Designing a minibinder against a putative pterin-4-alpha-carbinolamine dehydratase

The target is a bacterial protein, a putative pterin-4-alpha-carbinolamine dehydratase, and the binder is an 80-residue minibinder.

Target sequence, possibly one domain of the protein: MTITATELTQRHCRPCEGGVPALSAAEVRERLRAVPQWRLTDDGKRIRREWRVKDFATALDFFARVGQVAEAEDHHPDLHLTGYRNVAIELSTHAVGGLTENDFILAAKIDQLPVELKK

Starting binder sequence: SIAERDAIVDRVSFRARNRLIEISEEYGASLDLLKEFADEQDAFFEREKERFRETGDLAELRRRAAEELERIKEKIKALV

The site on the target combines helical residues (Ala25, Val28, Arg29, Leu32, Arg33) with loop residues (Pro36, Gln37, Trp38, Arg39, Leu40, Asp42). However plausible they seem, the structures and binding effects described here are computed predictions, not measurements. Each design makes one mutation in the parent sequence, meaning the best binder so far, and is compared with it.

1. What does Leu34Asp, in the binder's second helix, do? Prediction: The modelled interaction gets much weaker. Leu34 rests against the target's Pro36, whereas the variant cannot be placed reliably. A charged carboxylate is probably a poor partner for the nonpolar proline ring.

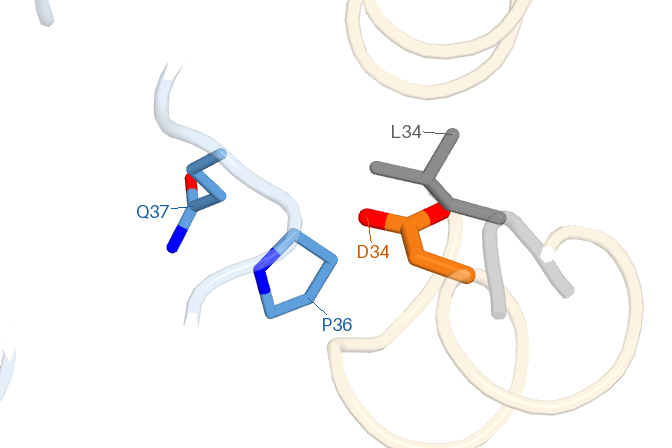
Leu34Asp is shown with the old side chain in gray, the new one in orange, and target residues Pro36 and Gln37 in blue. Only one of the repeated predictions is pictured each time, with dashes for its possible hydrogen bonds; the text goes by what most predictions agree on, which may be fewer bonds.

2. How does Phe14Tyr, in the binder's first helix, fare? Prediction: It greatly weakens the modelled interaction. Phe14 sits among the target's Ala25, Val28, Arg29, Leu32 and Leu40, and with tyrosine no dependable complex emerges. This largely nonpolar pocket may offer the added hydroxyl neither room nor a hydrogen-bond partner.

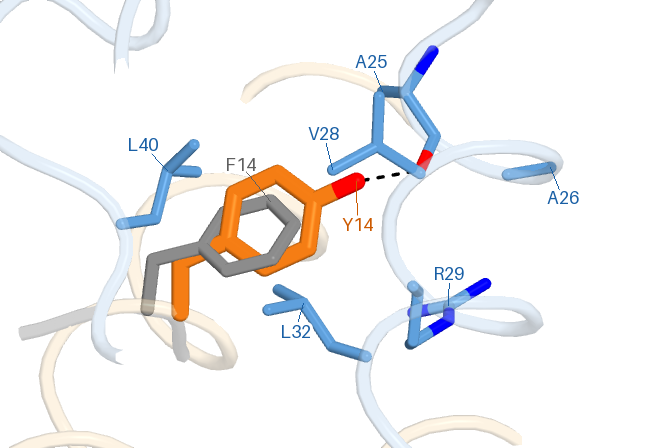
Phe14Tyr appears among target residues Ala25, Ala26, Val28, Arg29, Leu32 and Leu40.

3. What happens with Phe14Asp at the same position? Prediction: A far weaker modelled interaction results, with no trustworthy binding arrangement. Although the target's Arg29 is nearby, aspartate probably cannot replace the ring's contacts with Val28, Leu32 and Leu40, and burying a charge is costly.

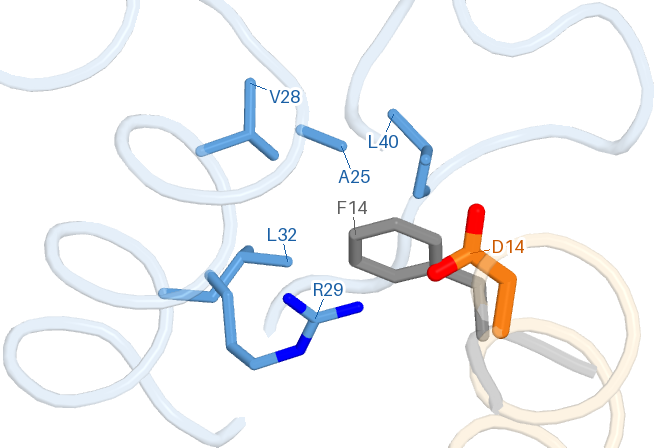
Phe14Asp is laid onto the parent's pose beside target residues Ala25, Val28, Arg29, Leu32 and Leu40.

4. What follows from Asp42Gly in the binder's second helix? Prediction: The modelled interaction weakens sharply. The binder's Asp42 lies against the target's Arg29 and forms salt bridges with both Arg29 and Arg33, while the variant's placement is uncertain. Glycine removes the charge and tends to loosen helices, and either effect could contribute.

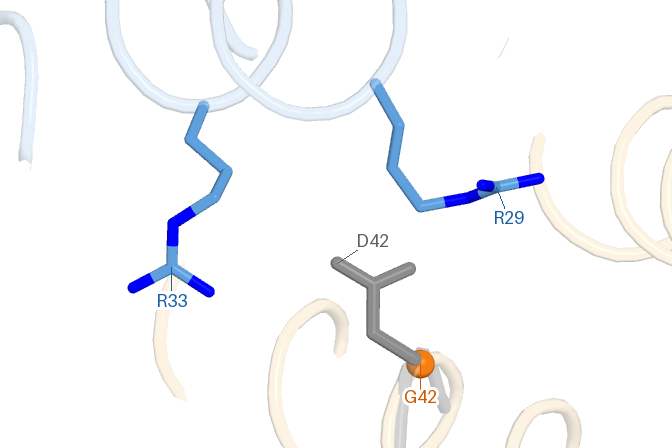
Asp42Gly is overlaid on the parent's pose near the target's Arg29 and Arg33.

5. How does Asp39Asn, one turn earlier, compare? Prediction: This design's modelled interaction is much weaker. Asp39 forms a salt bridge with the target's Arg33, and the asparagine version finds no convincing fit. Because the two side chains are similar in size, the lost negative charge is the likely cause.

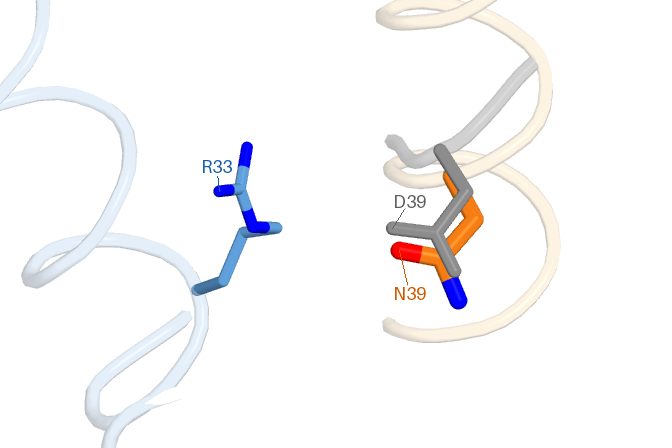
Asp39Asn is shown beside the target's Arg33.

6. What is the effect of Asp42Glu in the binder? Prediction: The modelled interaction becomes far weaker, and the binder's position is unresolved. Glutamate keeps the charge that pairs with the target's Arg29 and Arg33 but adds a methylene group. Reach and geometry therefore seem to matter here, with charge alone being insufficient.

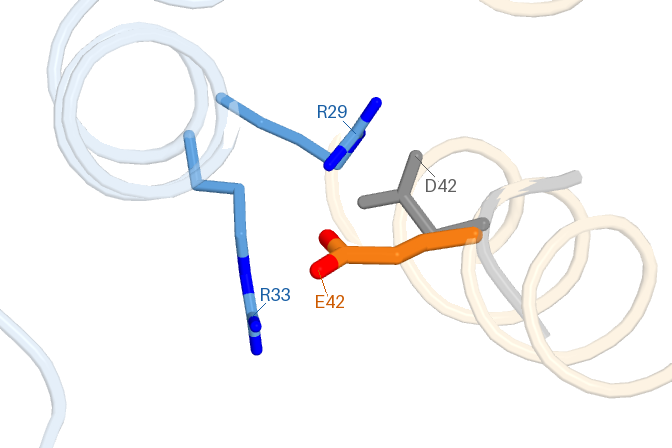
Asp42Glu appears with the target's Arg29 and Arg33.

7. How does the binder respond to Leu34Ile? Prediction: Its modelled interaction is greatly weakened, with no reliable complex. Isoleucine is hydrophobic like leucine but branches closer to the backbone, which may spoil the fit against the target's Pro36. Together with Leu34Asp, this suggests that both shape and nonpolar character count.

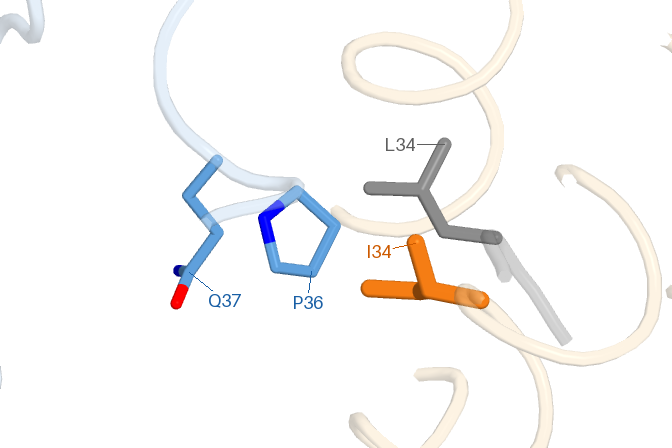
Leu34Ile is drawn next to the target's Pro36 and Gln37.

8. What does Lys35Glu, at the next binder position, do? Prediction: It makes the modelled interaction much weaker. Lys35 leans on the target's Pro36, and the variant has no well-defined placement. Glutamate's shorter hydrocarbon stretch may cover the proline less well, though the contacts do not reveal whether the charge reversal also matters.

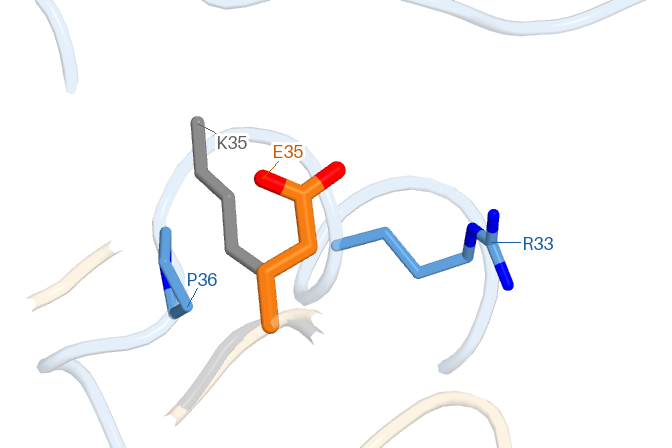
Lys35Glu is laid onto the parent's pose near the target's Arg33 and Pro36.

9. What comes of Glu46Arg, farther along the binder's second helix? Prediction: The modelled interaction gets far weaker. Glu46 only grazes the target's Arg29, yet the variant cannot be positioned with any certainty. So slight a contact hardly explains the loss, but repulsion between the new arginine and Arg29 might.

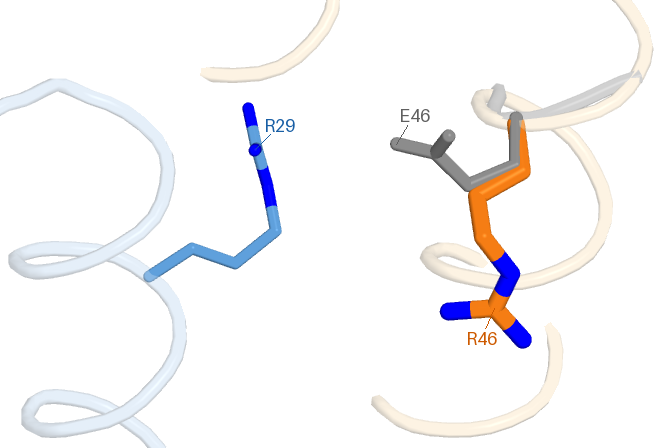
Glu46Arg is overlaid on the parent's pose beside the target's Arg29.

10. How does Asp39Lys fare in the binder? Prediction: A much weaker modelled interaction follows, without a credible bound arrangement. The acid that pairs with the target's Arg33 becomes a positive side chain that probably repels it. Like Asp39Asn, this points to a need for negative charge.

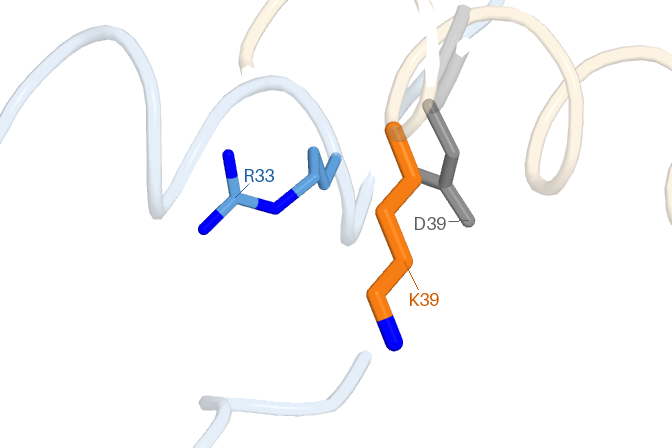
Asp39Lys is shown with the target's Arg33.

11. What happens with Leu31Val, early in the binder's second helix? Prediction: The modelled interaction gets stronger, and this design becomes the parent sequence. Leu31 touches the target's Pro36 and Gln37, whereas valine touches only Gln37. The contacts alone do not explain the gain, but a compact nonpolar side chain may let the helix settle more comfortably against the loop.

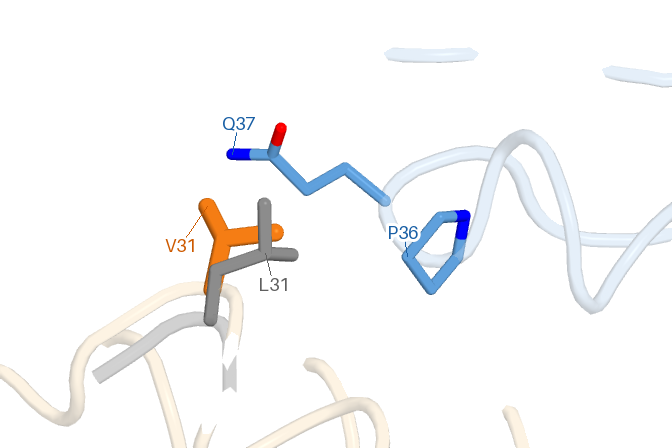
Leu31Val appears beside the target's Pro36 and Gln37.

12. With Val31 in the binder, what does Phe14Ser do? Prediction: It weakens the modelled interaction severely. In this parent, Phe14 nestles against the target's Val28, Arg29, Leu32 and Leu40, while the serine variant yields no dependable complex. A small polar side chain presumably leaves the pocket unfilled.

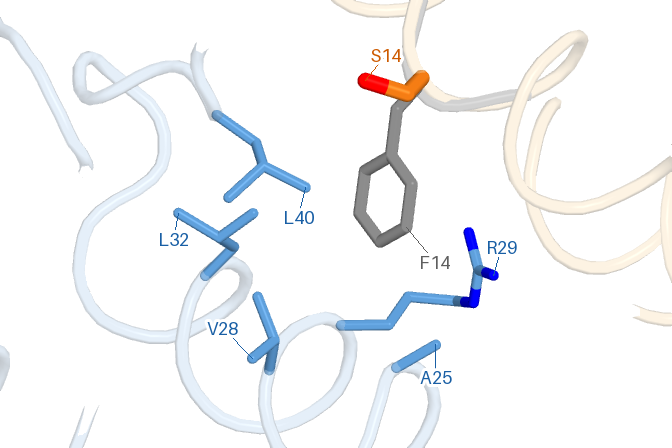
Phe14Ser is laid onto the parent's pose among target residues Ala25, Val28, Arg29, Leu32 and Leu40.

13. What is the effect of Asn18Asp in the binder's first helix? Prediction: The modelled interaction is far weaker, and the binder's placement becomes doubtful. Asn18 lies against the target's Arg39 and hydrogen-bonds to the backbone of Leu40. Aspartate lacks the amide's hydrogen-bond donor, which may break that link, and it could also repel the target's Asp42.

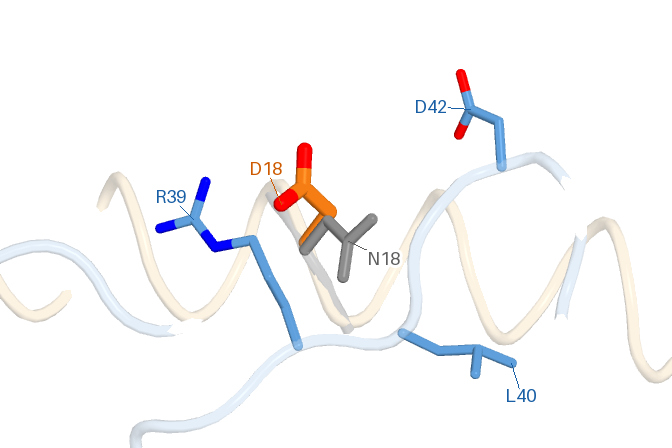
Asn18Asp is overlaid on the parent's pose near the target's Arg39, Leu40 and Asp42.

14. How does Ser13Tyr, in the same helix, compare? Prediction: The modelled interaction is essentially unchanged, and the parent sequence keeps serine. A hydrogen bond to the target's Arg29 gives way to tyrosine resting against that residue, and the binder's Glu46 gains a salt bridge with Arg29. These changes may roughly cancel.

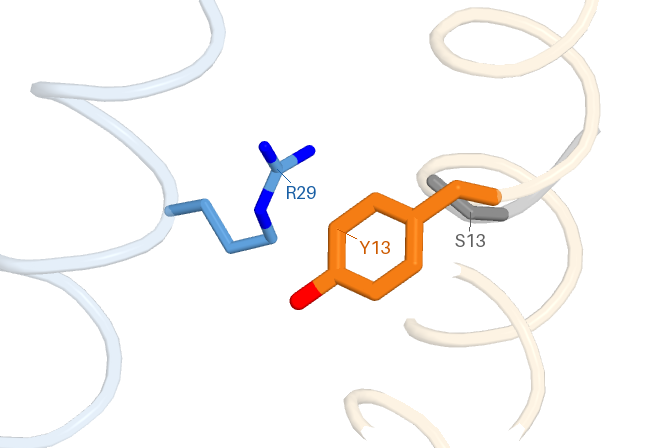
Ser13Tyr is drawn beside the target's Arg29.

15. What follows from Val31Lys in the binder? Prediction: The modelled interaction weakens greatly. Valine sits against the target's Gln37, but the lysine variant has no reliable fit. A long, charged side chain seems ill suited to this close approach to the loop.

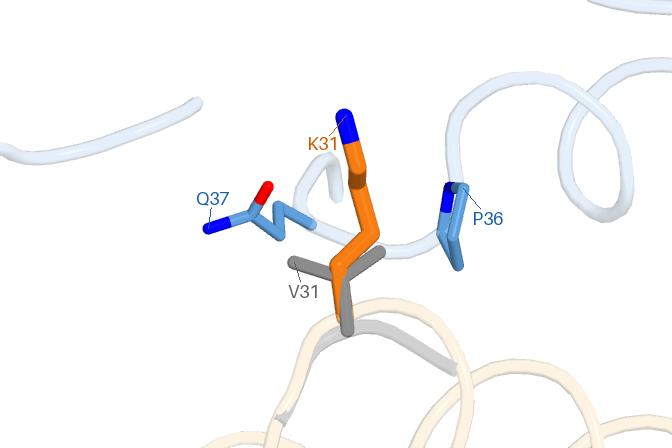
Val31Lys is shown with the target's Pro36 and Gln37.

16. And what does Val31Gln do there? Prediction: It too gives a much weaker modelled interaction and an uncertain complex. Glutamine could in principle hydrogen-bond to the target's Gln37, but apparently cannot replace valine's contact with it. Leucine, lysine and glutamine all trail valine, suggesting a preference for something short and nonpolar.

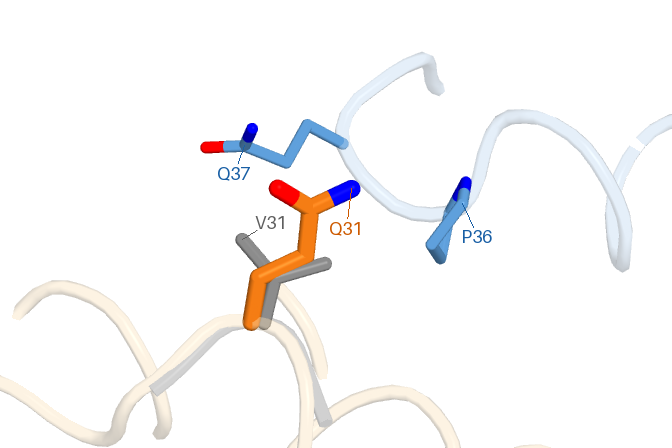
Val31Gln appears next to the target's Pro36 and Gln37.

17. How does Ala38Ile, in the binder's second helix, fare? Prediction: It strengthens the modelled interaction and joins Val31 in the parent sequence. Alanine makes no consistent target contact, whereas isoleucine reaches Pro36. Elsewhere, the binder's Asp39 gains close contact with the target's Arg33, while the binder's Asp42 loses its salt bridge to that arginine. The binder's Leu34 also loses a contact it has in the parent with the target's Gln37, and the binder's Arg17 comes near the target's like-charged Arg29. Better nonpolar coverage of the proline plausibly outweighs these costs.

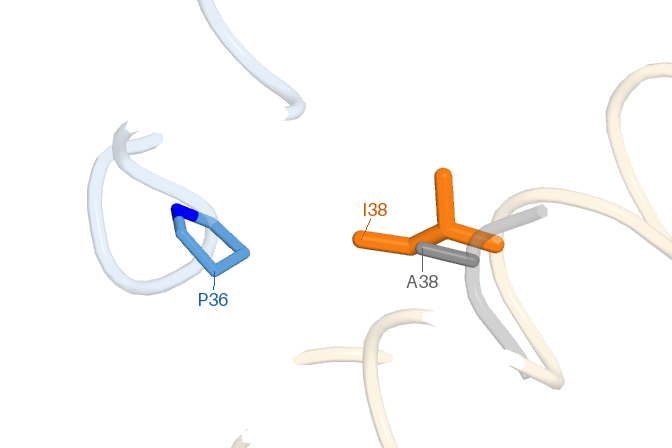
Ala38Ile is shown beside the target's Pro36.

18. With Val31 and Ile38 in the binder, what comes of Phe14Gln? Prediction: The modelled interaction gets much weaker. Phenylalanine contacts the target's Val28, Arg29, Leu32 and Leu40, but glutamine retains only Leu40. The binder's Asp10 and Asp39 no longer nestle against the target's Ala25 and Arg33, respectively, and the binder's Arg17 is no longer near the target's Arg29. A flexible polar amide probably cannot fill the pocket as the ring does.

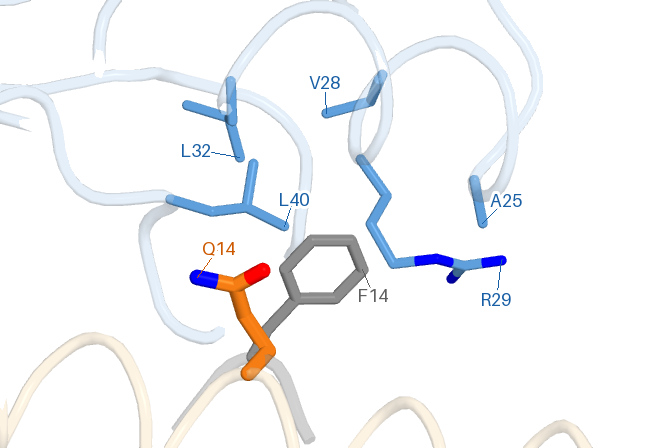
Phe14Gln appears among target residues Ala25, Val28, Arg29, Leu32 and Leu40.

The best design overall carries Leu31Val and Ala38Ile. Its modelled interaction is far stronger than that of the starting binder, and its interface is predicted with confidence.

Final binder sequence: SIAERDAIVDRVSFRARNRLIEISEEYGASVDLLKEFIDEQDAFFEREKERFRETGDLAELRRRAAEELERIKEKIKALV

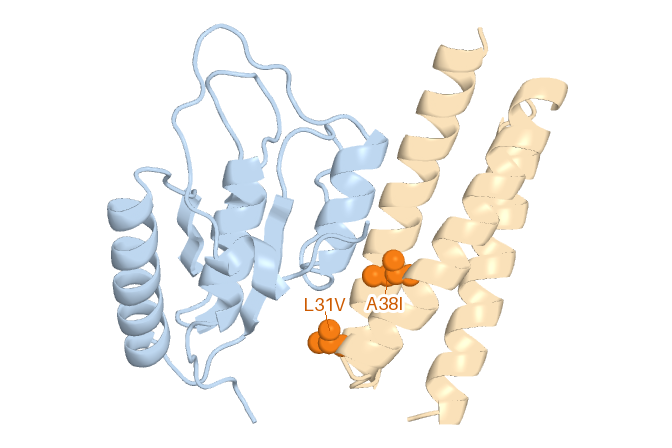
The whole final complex shows the target in pale blue and the binder in pale orange, with the side chains from Leu31Val and Ala38Ile as orange spheres.

On the binder's first helix, the predictions favor phenylalanine at position 14, filling the pocket formed by the target's Val28, Arg29, Leu32 and Leu40. Tyrosine, aspartate, serine and glutamine all fare poorly there. They also favor a neutral amide over an acid at position 18, beside the target's Leu40 backbone, while position 13 accepts serine or tyrosine. The binder's Asp10, Arg15 and Glu22 form salt bridges with the target's Arg29, Asp42 and Arg39, respectively, although no mutation tests their importance.

On the second helix, the predictions favor compact Val31 against the target's Gln37, with Leu34, Lys35 and Ile38 surrounding the target's Pro36. Facing the target's Arg29 and Arg33, they favor aspartates at binder positions 39 and 42, and glutamate over arginine at 46. The changes to avoid are polar replacements at the nonpolar contacts, glutamate at 35, and removal or reversal of those negative charges. Even conservative swaps such as Leu34Ile and Asp42Glu are disfavored, so this target appears to want the matching side-chain shape as well as the matching chemistry.